Student: The target is a DUF4382 domain-containing protein from Bacteroidota.

Target sequence: MRISNLFGLFVALLLVTGCDDNTEACDEGNKAVITIFNNSLCTPDVSVDGDEIASDMGILSLETVEVDAGNIDVEFDLAFISLCTAFDTSVTVACGDSVYIEFDGL

Starting binder: QPGVRIYRQGTPEYEARERSIKNPKKGYSNIDQFKEALKGKSEEEALEIFIQVQRENGRSEEIARANFRRLWPIIRPLL

Modelled complex:
Amino acid sequence: MRISNLFGLFVALLLVTGCDDNTEACDEGNKAVITIFNNSLCTPDVSVDGDEIASDMGILSLETVEVDAGNIDVEFDLAFISLCTAFDTSVTVACGDSVYIEFDGL
Amino acid sequence: QPGVRIYRQGTPEYEARERSIKNPKKGYSNIDQFKEALKGKSEEEALEIFIQVQRENGRSEEIARANFRRLWPIIRPLL
């Protein structure tokens, strides 16, 4: 009885500790994280919900932004040199989510 | 989704992609790693780096060579 109760309590405590990071993101204003990786030879301008987060996003570069949970619009705009297709997409994220968006070109 | 791929935390695809981006021997996780890999390289050495990166993204060597000829003069002065 004593040993089984101690193991159960210990496991429950570890699980609660492991979940706190997601709870903190929801407590801090319903936030999620989007990471964008430019997996192309293009240098697009990148916008998230209309806010430009990168101008001429570098080759193989990576951008991380915090967003409010919901439906998020991500735009890749190619103004000068195009080796890949300009592209718009949207992603739905919940609080505490982490999402990678990989921009593929050529 | 043409032109992008989306990976969510908690999926095997997300973890495999994250490891690939963070593995410096097989690829580059940011532009600075790419710049460092190209510093001091001959044109032929830099071409091999372009071919390797594009093959990892499913691009043929012929496409990689064409893109390198167009891009190298643009990228080289930035190193």
């Amino acid at each position: 009885m004593r040993i089984s109760n101690l193991f159960g309590l210990f496991v429950a405590l570890l699980l609660v500790t492991g979940c706190d990071d997601n709870t903190e993101a929801c407590d801090e204003g319903n936030k999620a994280v989007i990471t964008i990786f430019n997996n192309s030879l293009c240098t697009p301008d990148v916008s998230v919900d209309g806010d430009e987060i990168a101008s001429d996003m570098g080759i193989l570069s990576l951008e991380t932004v915090e967003v409010d949970a919901g439906n998020i619009d991500v735009e890749f705009d190619l103004a000068f040199i195009s080796l890949c297709t300009a592209f718009d997409t949207s992603v739905t994220v919940a609080c505490g989510d982490s999402v990678y968006i990989e921009f593929d070109g050529l | 989704q043409p032109g992008v791929r989306i990976y969510r935390q908690g999926t095997p695809e997300y973890e495999a992609r994250e490891r690939s981006i963070k593995n410096p021997k097989k690829g580059y996780s940011n532009i600075d790693q790419f710049k460092e890999a190209l510093k001091g390289k001959s044109e032929e050495e830099a071409l091999e780096i372009f071919i390797q990166v594009q093959r990892e993204n499913g691009r043929s060597e012929e496409i990689a060579r064409a893109n390198f000829r167009r891009l190298w003069p643009i990228i080289r002065p930035l190193l």

All structures and outcomes here are computed predictions, not measurements. Which direction does predicted binding move with Q54S?

Tutor: Upward, so this mutant becomes the incumbent. Binder Gln54, in the second helix, only grazes target Leu106, and serine makes no lasting contact. The pose shifts, and binder Tyr28 gains a backbone hydrogen bond with target Ile59. The benefit may come from that repositioning.

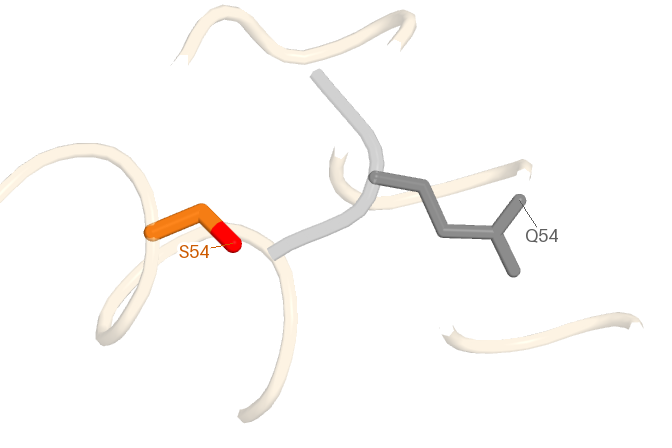
Q54S, with no target residue close enough to draw; close-ups show the old side chain in gray, the new in orange and target residues in blue. Each close-up shows one of several predicted models, with close polar atoms joined by dashes; the discussion ignores those that don't recur across predictions.

Student: Is R8Q a neutral change for modelled binding?

Tutor: Yes, about neutral, and the incumbent stays. Arg8, on the binder's strand, hydrogen-bonds to the backbone of target Thr92, forms a salt bridge with Asp97 and rests against Val99. Glutamine merely brushes them, so those interactions appear dispensable.

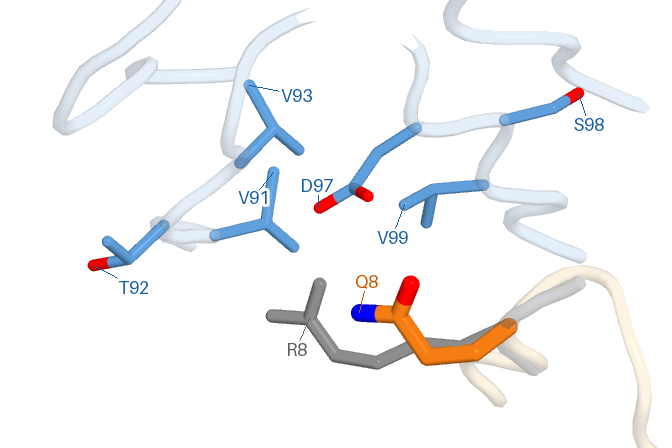
R8Q beside target Thr92, Asp97, Ser98 and Val99.

Student: Does Y14R+R59K leave predicted binding better or worse?

Tutor: Far worse, with no reliable pose. In the incumbent, binder Tyr14 hydrogen-bonds to target Ser98 and lies against Val99 and Tyr100, while binder Arg59 meets target Phe37. Trading an aromatic ring for a flexible charge could be costly, but either loop replacement may be responsible.

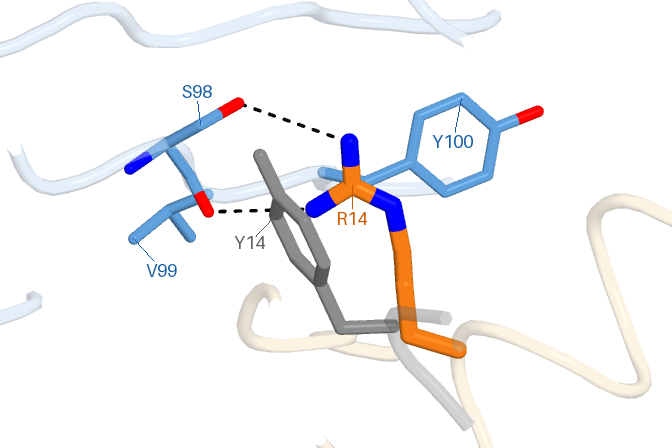
Y14R beside target Ser98, Val99 and Tyr100.

Student: Does N57G weaken or strengthen the expected grip?

Tutor: It strengthens it, and is carried forward. Neither asparagine nor glycine holds a steady target contact at this position in the binder's second helix, so the contacts don't explain the gain.

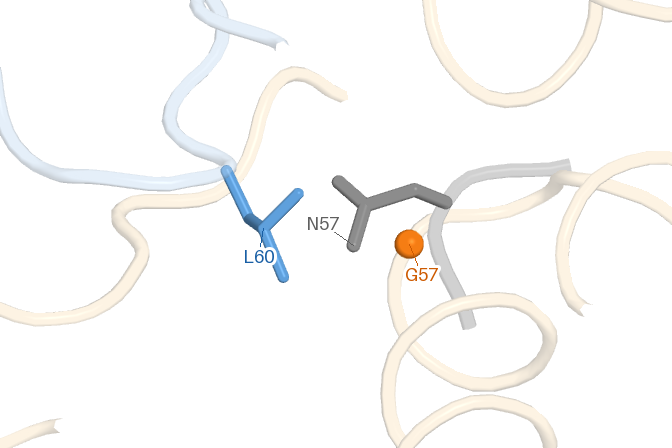
N57G near target Leu60.

Student: Give me a call on S20L: keep, cut or indifferent?

Tutor: Cut; predicted binding worsens. Ser20, in a binder loop, skims target Leu62, whereas leucine settles against both Leu62 and Phe37. However, binder Val4 loses target Thr89 and Ile101, and binder Phe34 loses target Leu60. The added hydrophobic contact may come at the expense of fit elsewhere.

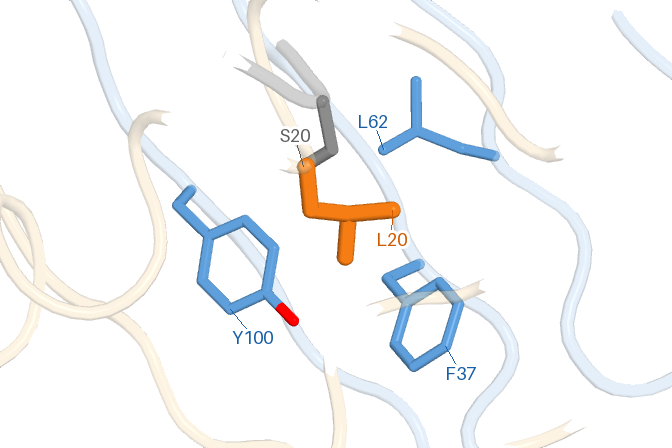
S20L with target Phe37, Leu62 and Tyr100.

Student: Which way does computed binding go with I21E+V53N?

Tutor: Upward, and both replacements join the incumbent. Binder Ile21 lies against target Thr35 and Tyr100 and makes a backbone hydrogen bond to Thr64; glutamate simply rests on Thr64. Binder Val53 grazes target Leu60, and asparagine has no steady contact in this model. Elsewhere, binder Ile31 gains target Leu41. Both positions turn polar, but neither can be credited alone.

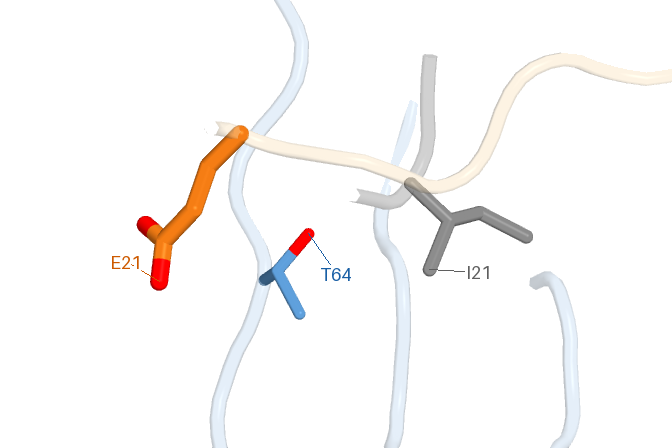
I21E beside target Thr64.

Student: Is L71P neutral in the predictions?

Tutor: No, it is severely detrimental, and no dependable pose emerges. Leu71, in the binder's third helix, nestles against target Asn39, Ser40, Leu41 and Leu60. Proline has less reach and lacks the backbone amide hydrogen a helix needs, so it probably disrupts both the packing and the helix.

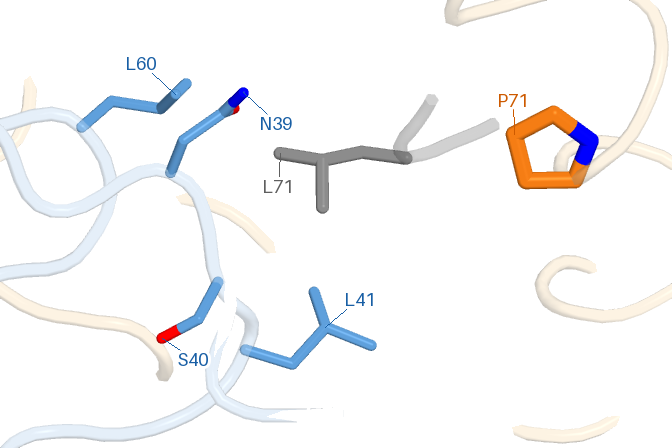
L71P with target Asn39, Ser40, Leu41 and Leu60.

Student: Tell me whether Q1T+R70N is expected to bind better or worse than the incumbent.

Tutor: Much worse. Binder Gln1 only brushes target Asp104, but binder Arg70, in the third helix, forms a salt bridge with it and hydrogen-bonds to the backbones of Asp104 and Asn39. Neither new residue holds a contact, and the pose shifts. Losing the long, positive arginine is the likelier cause, though it is not tested alone.

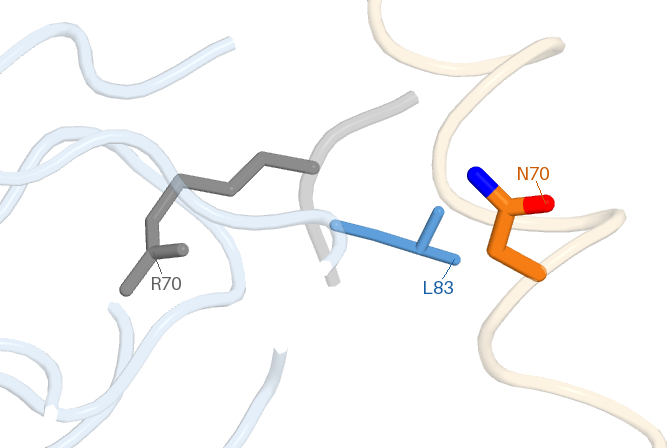
R70N near target Leu83.

Student: Does G27S loosen or tighten the modelled hold?

Tutor: Neither; it is essentially unchanged, so glycine stays. Gly27, in a binder loop, skims target Ile59, Leu60 and Ser61. Serine rests against Ser61, so a small side chain seems to fit without adding much.

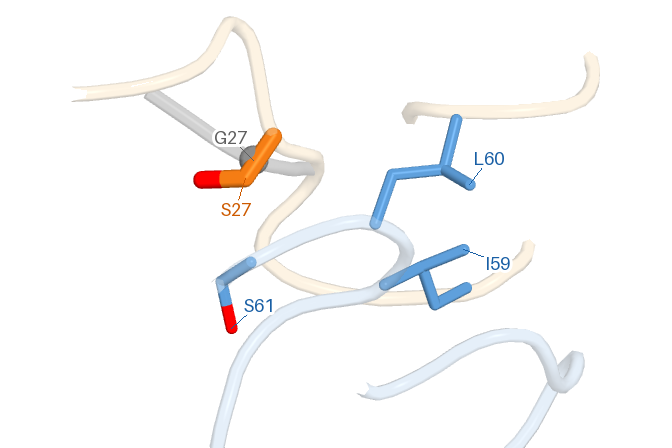
G27S alongside target Ile59, Leu60 and Ser61.

Student: Keep, cut or indifferent on R17D+N67H?

Tutor: Keep both; predicted binding improves. Binder Arg17 lies on target Tyr100 and forms a salt bridge with Glu102, contacts that aspartate gives up. In the binder's third helix, Asn67 touches target Phe37 and hydrogen-bonds to Asn39. Histidine still engages those, reaches Glu102 and Tyr100, and hydrogen-bonds to the latter. Its polar ring plausibly suits this mixed aromatic and polar patch, although the two replacements' effects cannot be separated.

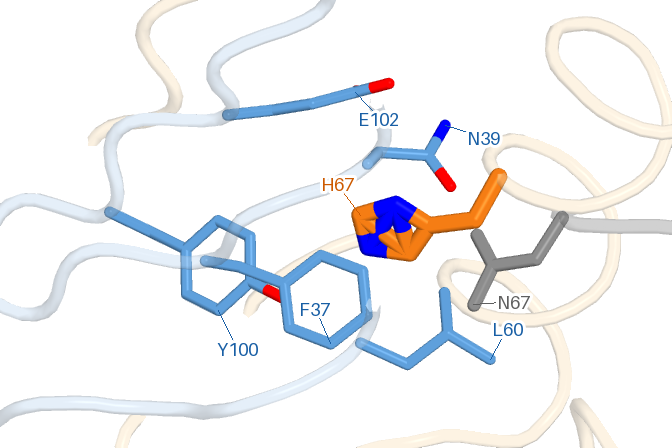
N67H among target Phe37, Asn39, Leu60, Tyr100 and Glu102.

Student: Where does predicted binding move with S20L on this incumbent?

Tutor: Downward. Binder Ser20 now has no steady contact, and leucine only grazes target Leu62 and Thr64. Binder His67 loses its packing against target Tyr100, and binder Tyr28 against target Leu60. Again, the bulkier residue seems to disturb contacts elsewhere.

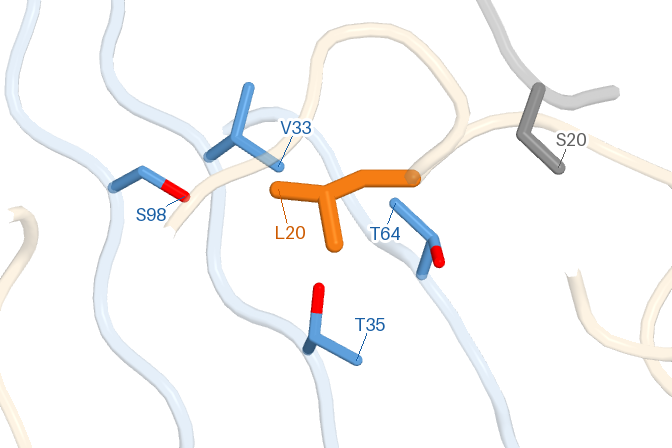
S20L near target Val33, Thr35, Thr64 and Ser98.

Student: Is D17A neutral for computed binding?

Tutor: No, it's detrimental. Binder Asp17 makes no lasting contact, while alanine sits against target Tyr100. But binder Arg59, Ile63 and His67 all lose their packing on that ring, which suggests a poor exchange.

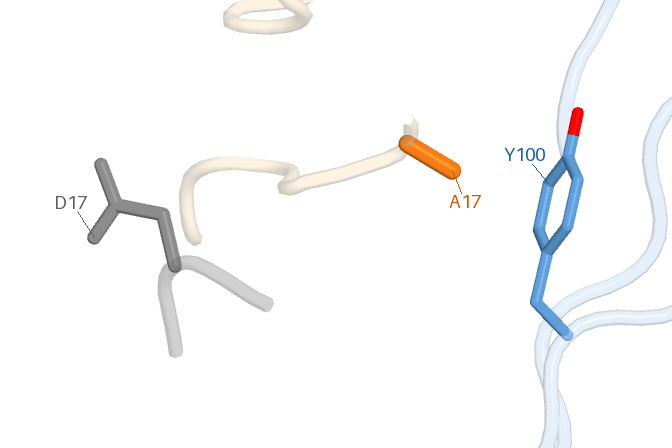
D17A beside target Tyr100.

Student: Does E21I+S29A come out better or worse in predicted binding?

Tutor: Far worse. Binder Glu21 has no steady contact by now, and the restored isoleucine just brushes target Leu62. At binder position 29, serine and alanine both skim target Thr43. Binder Asn53 loses the incumbent's hydrogen bond to target Leu60, and binder Arg59 leaves target Tyr100. The small local changes hardly explain such a drop, and either loop replacement could be behind it.

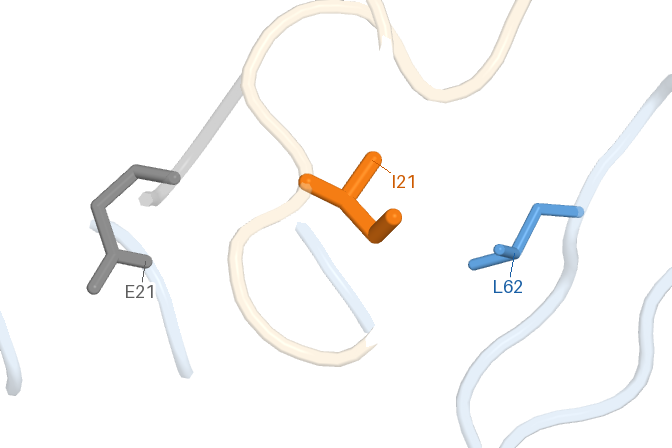
E21I near target Leu62.

Student: Does S20L+I74F weaken or strengthen the modelled grip?

Tutor: It weakens it greatly. Binder Leu20 again makes only glancing contacts. Ile74, in the binder's third helix, packs against target Leu41 and Leu106; phenylalanine keeps Leu106 but trades Leu41 for Leu83, and binder Leu71 loses Leu41 too. Since S20L alone costs less, the ring probably adds to the damage, perhaps by being too bulky.

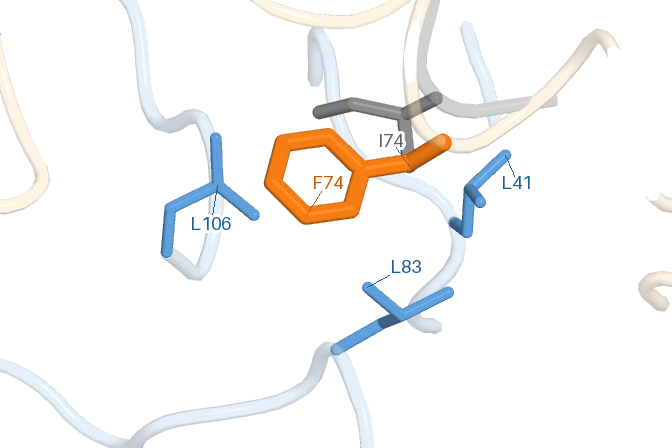
I74F among target Leu41, Leu83 and Leu106.

Student: What is your call on D17A+S20L?

Tutor: Cut; predicted binding falls steeply. Where the binder's aspartate and serine have no steady contacts, alanine meets target Tyr100 and leucine grazes Leu62. Binder Ile63 loses target Tyr100, and binder Tyr28 loses target Leu60. Each replacement is unfavorable alone, and their costs appear to accumulate.

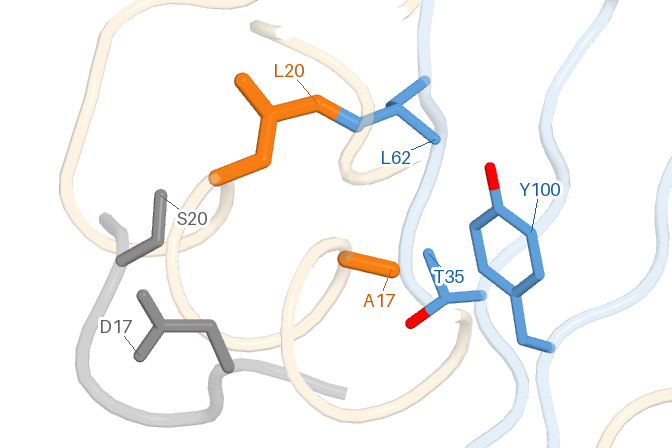
D17A+S20L with target Thr35, Leu62 and Tyr100.

Student: In which direction does I63E take expected binding?

Tutor: Sharply downward. Ile63, in the binder's third helix, lies against target Tyr100, while glutamate finds no stable partner. A salt bridge appears between binder Arg59 and target Glu102, but does not make up the loss. A charged side chain is probably a poor substitute for hydrophobic cover on that ring.

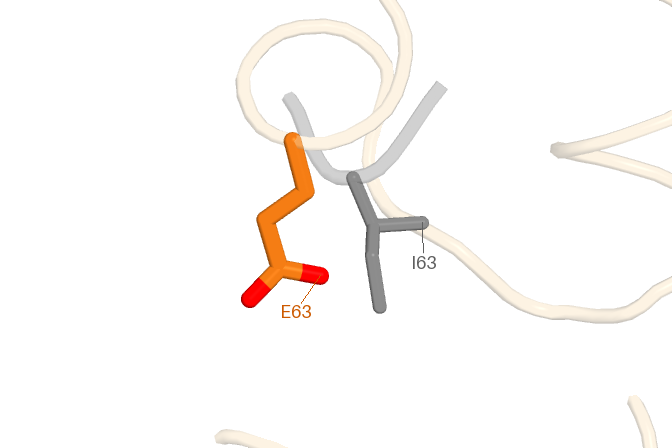
I63E, with no target residue close enough to draw.

Student: Which design comes out best overall?

Tutor: The incumbent carrying R17D+I21E+V53N+Q54S+N57G+N67H. It is predicted to bind far better than the start, with a confidently modelled interface.

Final binder: QPGVRIYRQGTPEYEADERSEKNPKKGYSNIDQFKEALKGKSEEEALEIFIQNSREGGRSEEIARAHFRRLWPIIRPLL

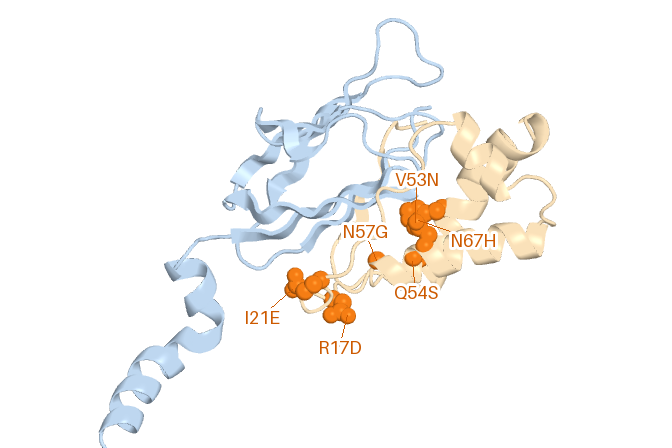
The final complex, with the target in pale blue, the binder in pale orange and side chains that differ from the start as orange spheres.

Student: What does this target want from a binder?

Tutor: The predicted interface rests on an extended stretch whose backbone, at binder Gly3, Arg5, Tyr7 and Gln9, pairs with target Asp104, Glu102, Tyr100 and Ser98. Binder Val4 and Ile6 add hydrophobic packing, while the charge of Arg8 seems optional.

Around target Tyr100, the predictions favor hydrophobic or ring-shaped side chains: binder Tyr14, Ile63 and His67. Against target Leu41, they favor aliphatic Leu71 and Ile74 on an intact helix, while binder Tyr28, Phe34 and Phe50 cover target Leu60. Binder position 70 seems to want arginine, which here pairs with target Glu102.

The predictions also favor polar residues in the binder's loop at 17, 20 and 21, even without direct contacts, and small ones at 54 and 57. They argue against proline at 71, glutamate at 63, leucine at 20, alanine at 17 and probably phenylalanine at 74. A new contact can be a poor bargain when established packing around target Tyr100, Leu41 or Leu60 is lost.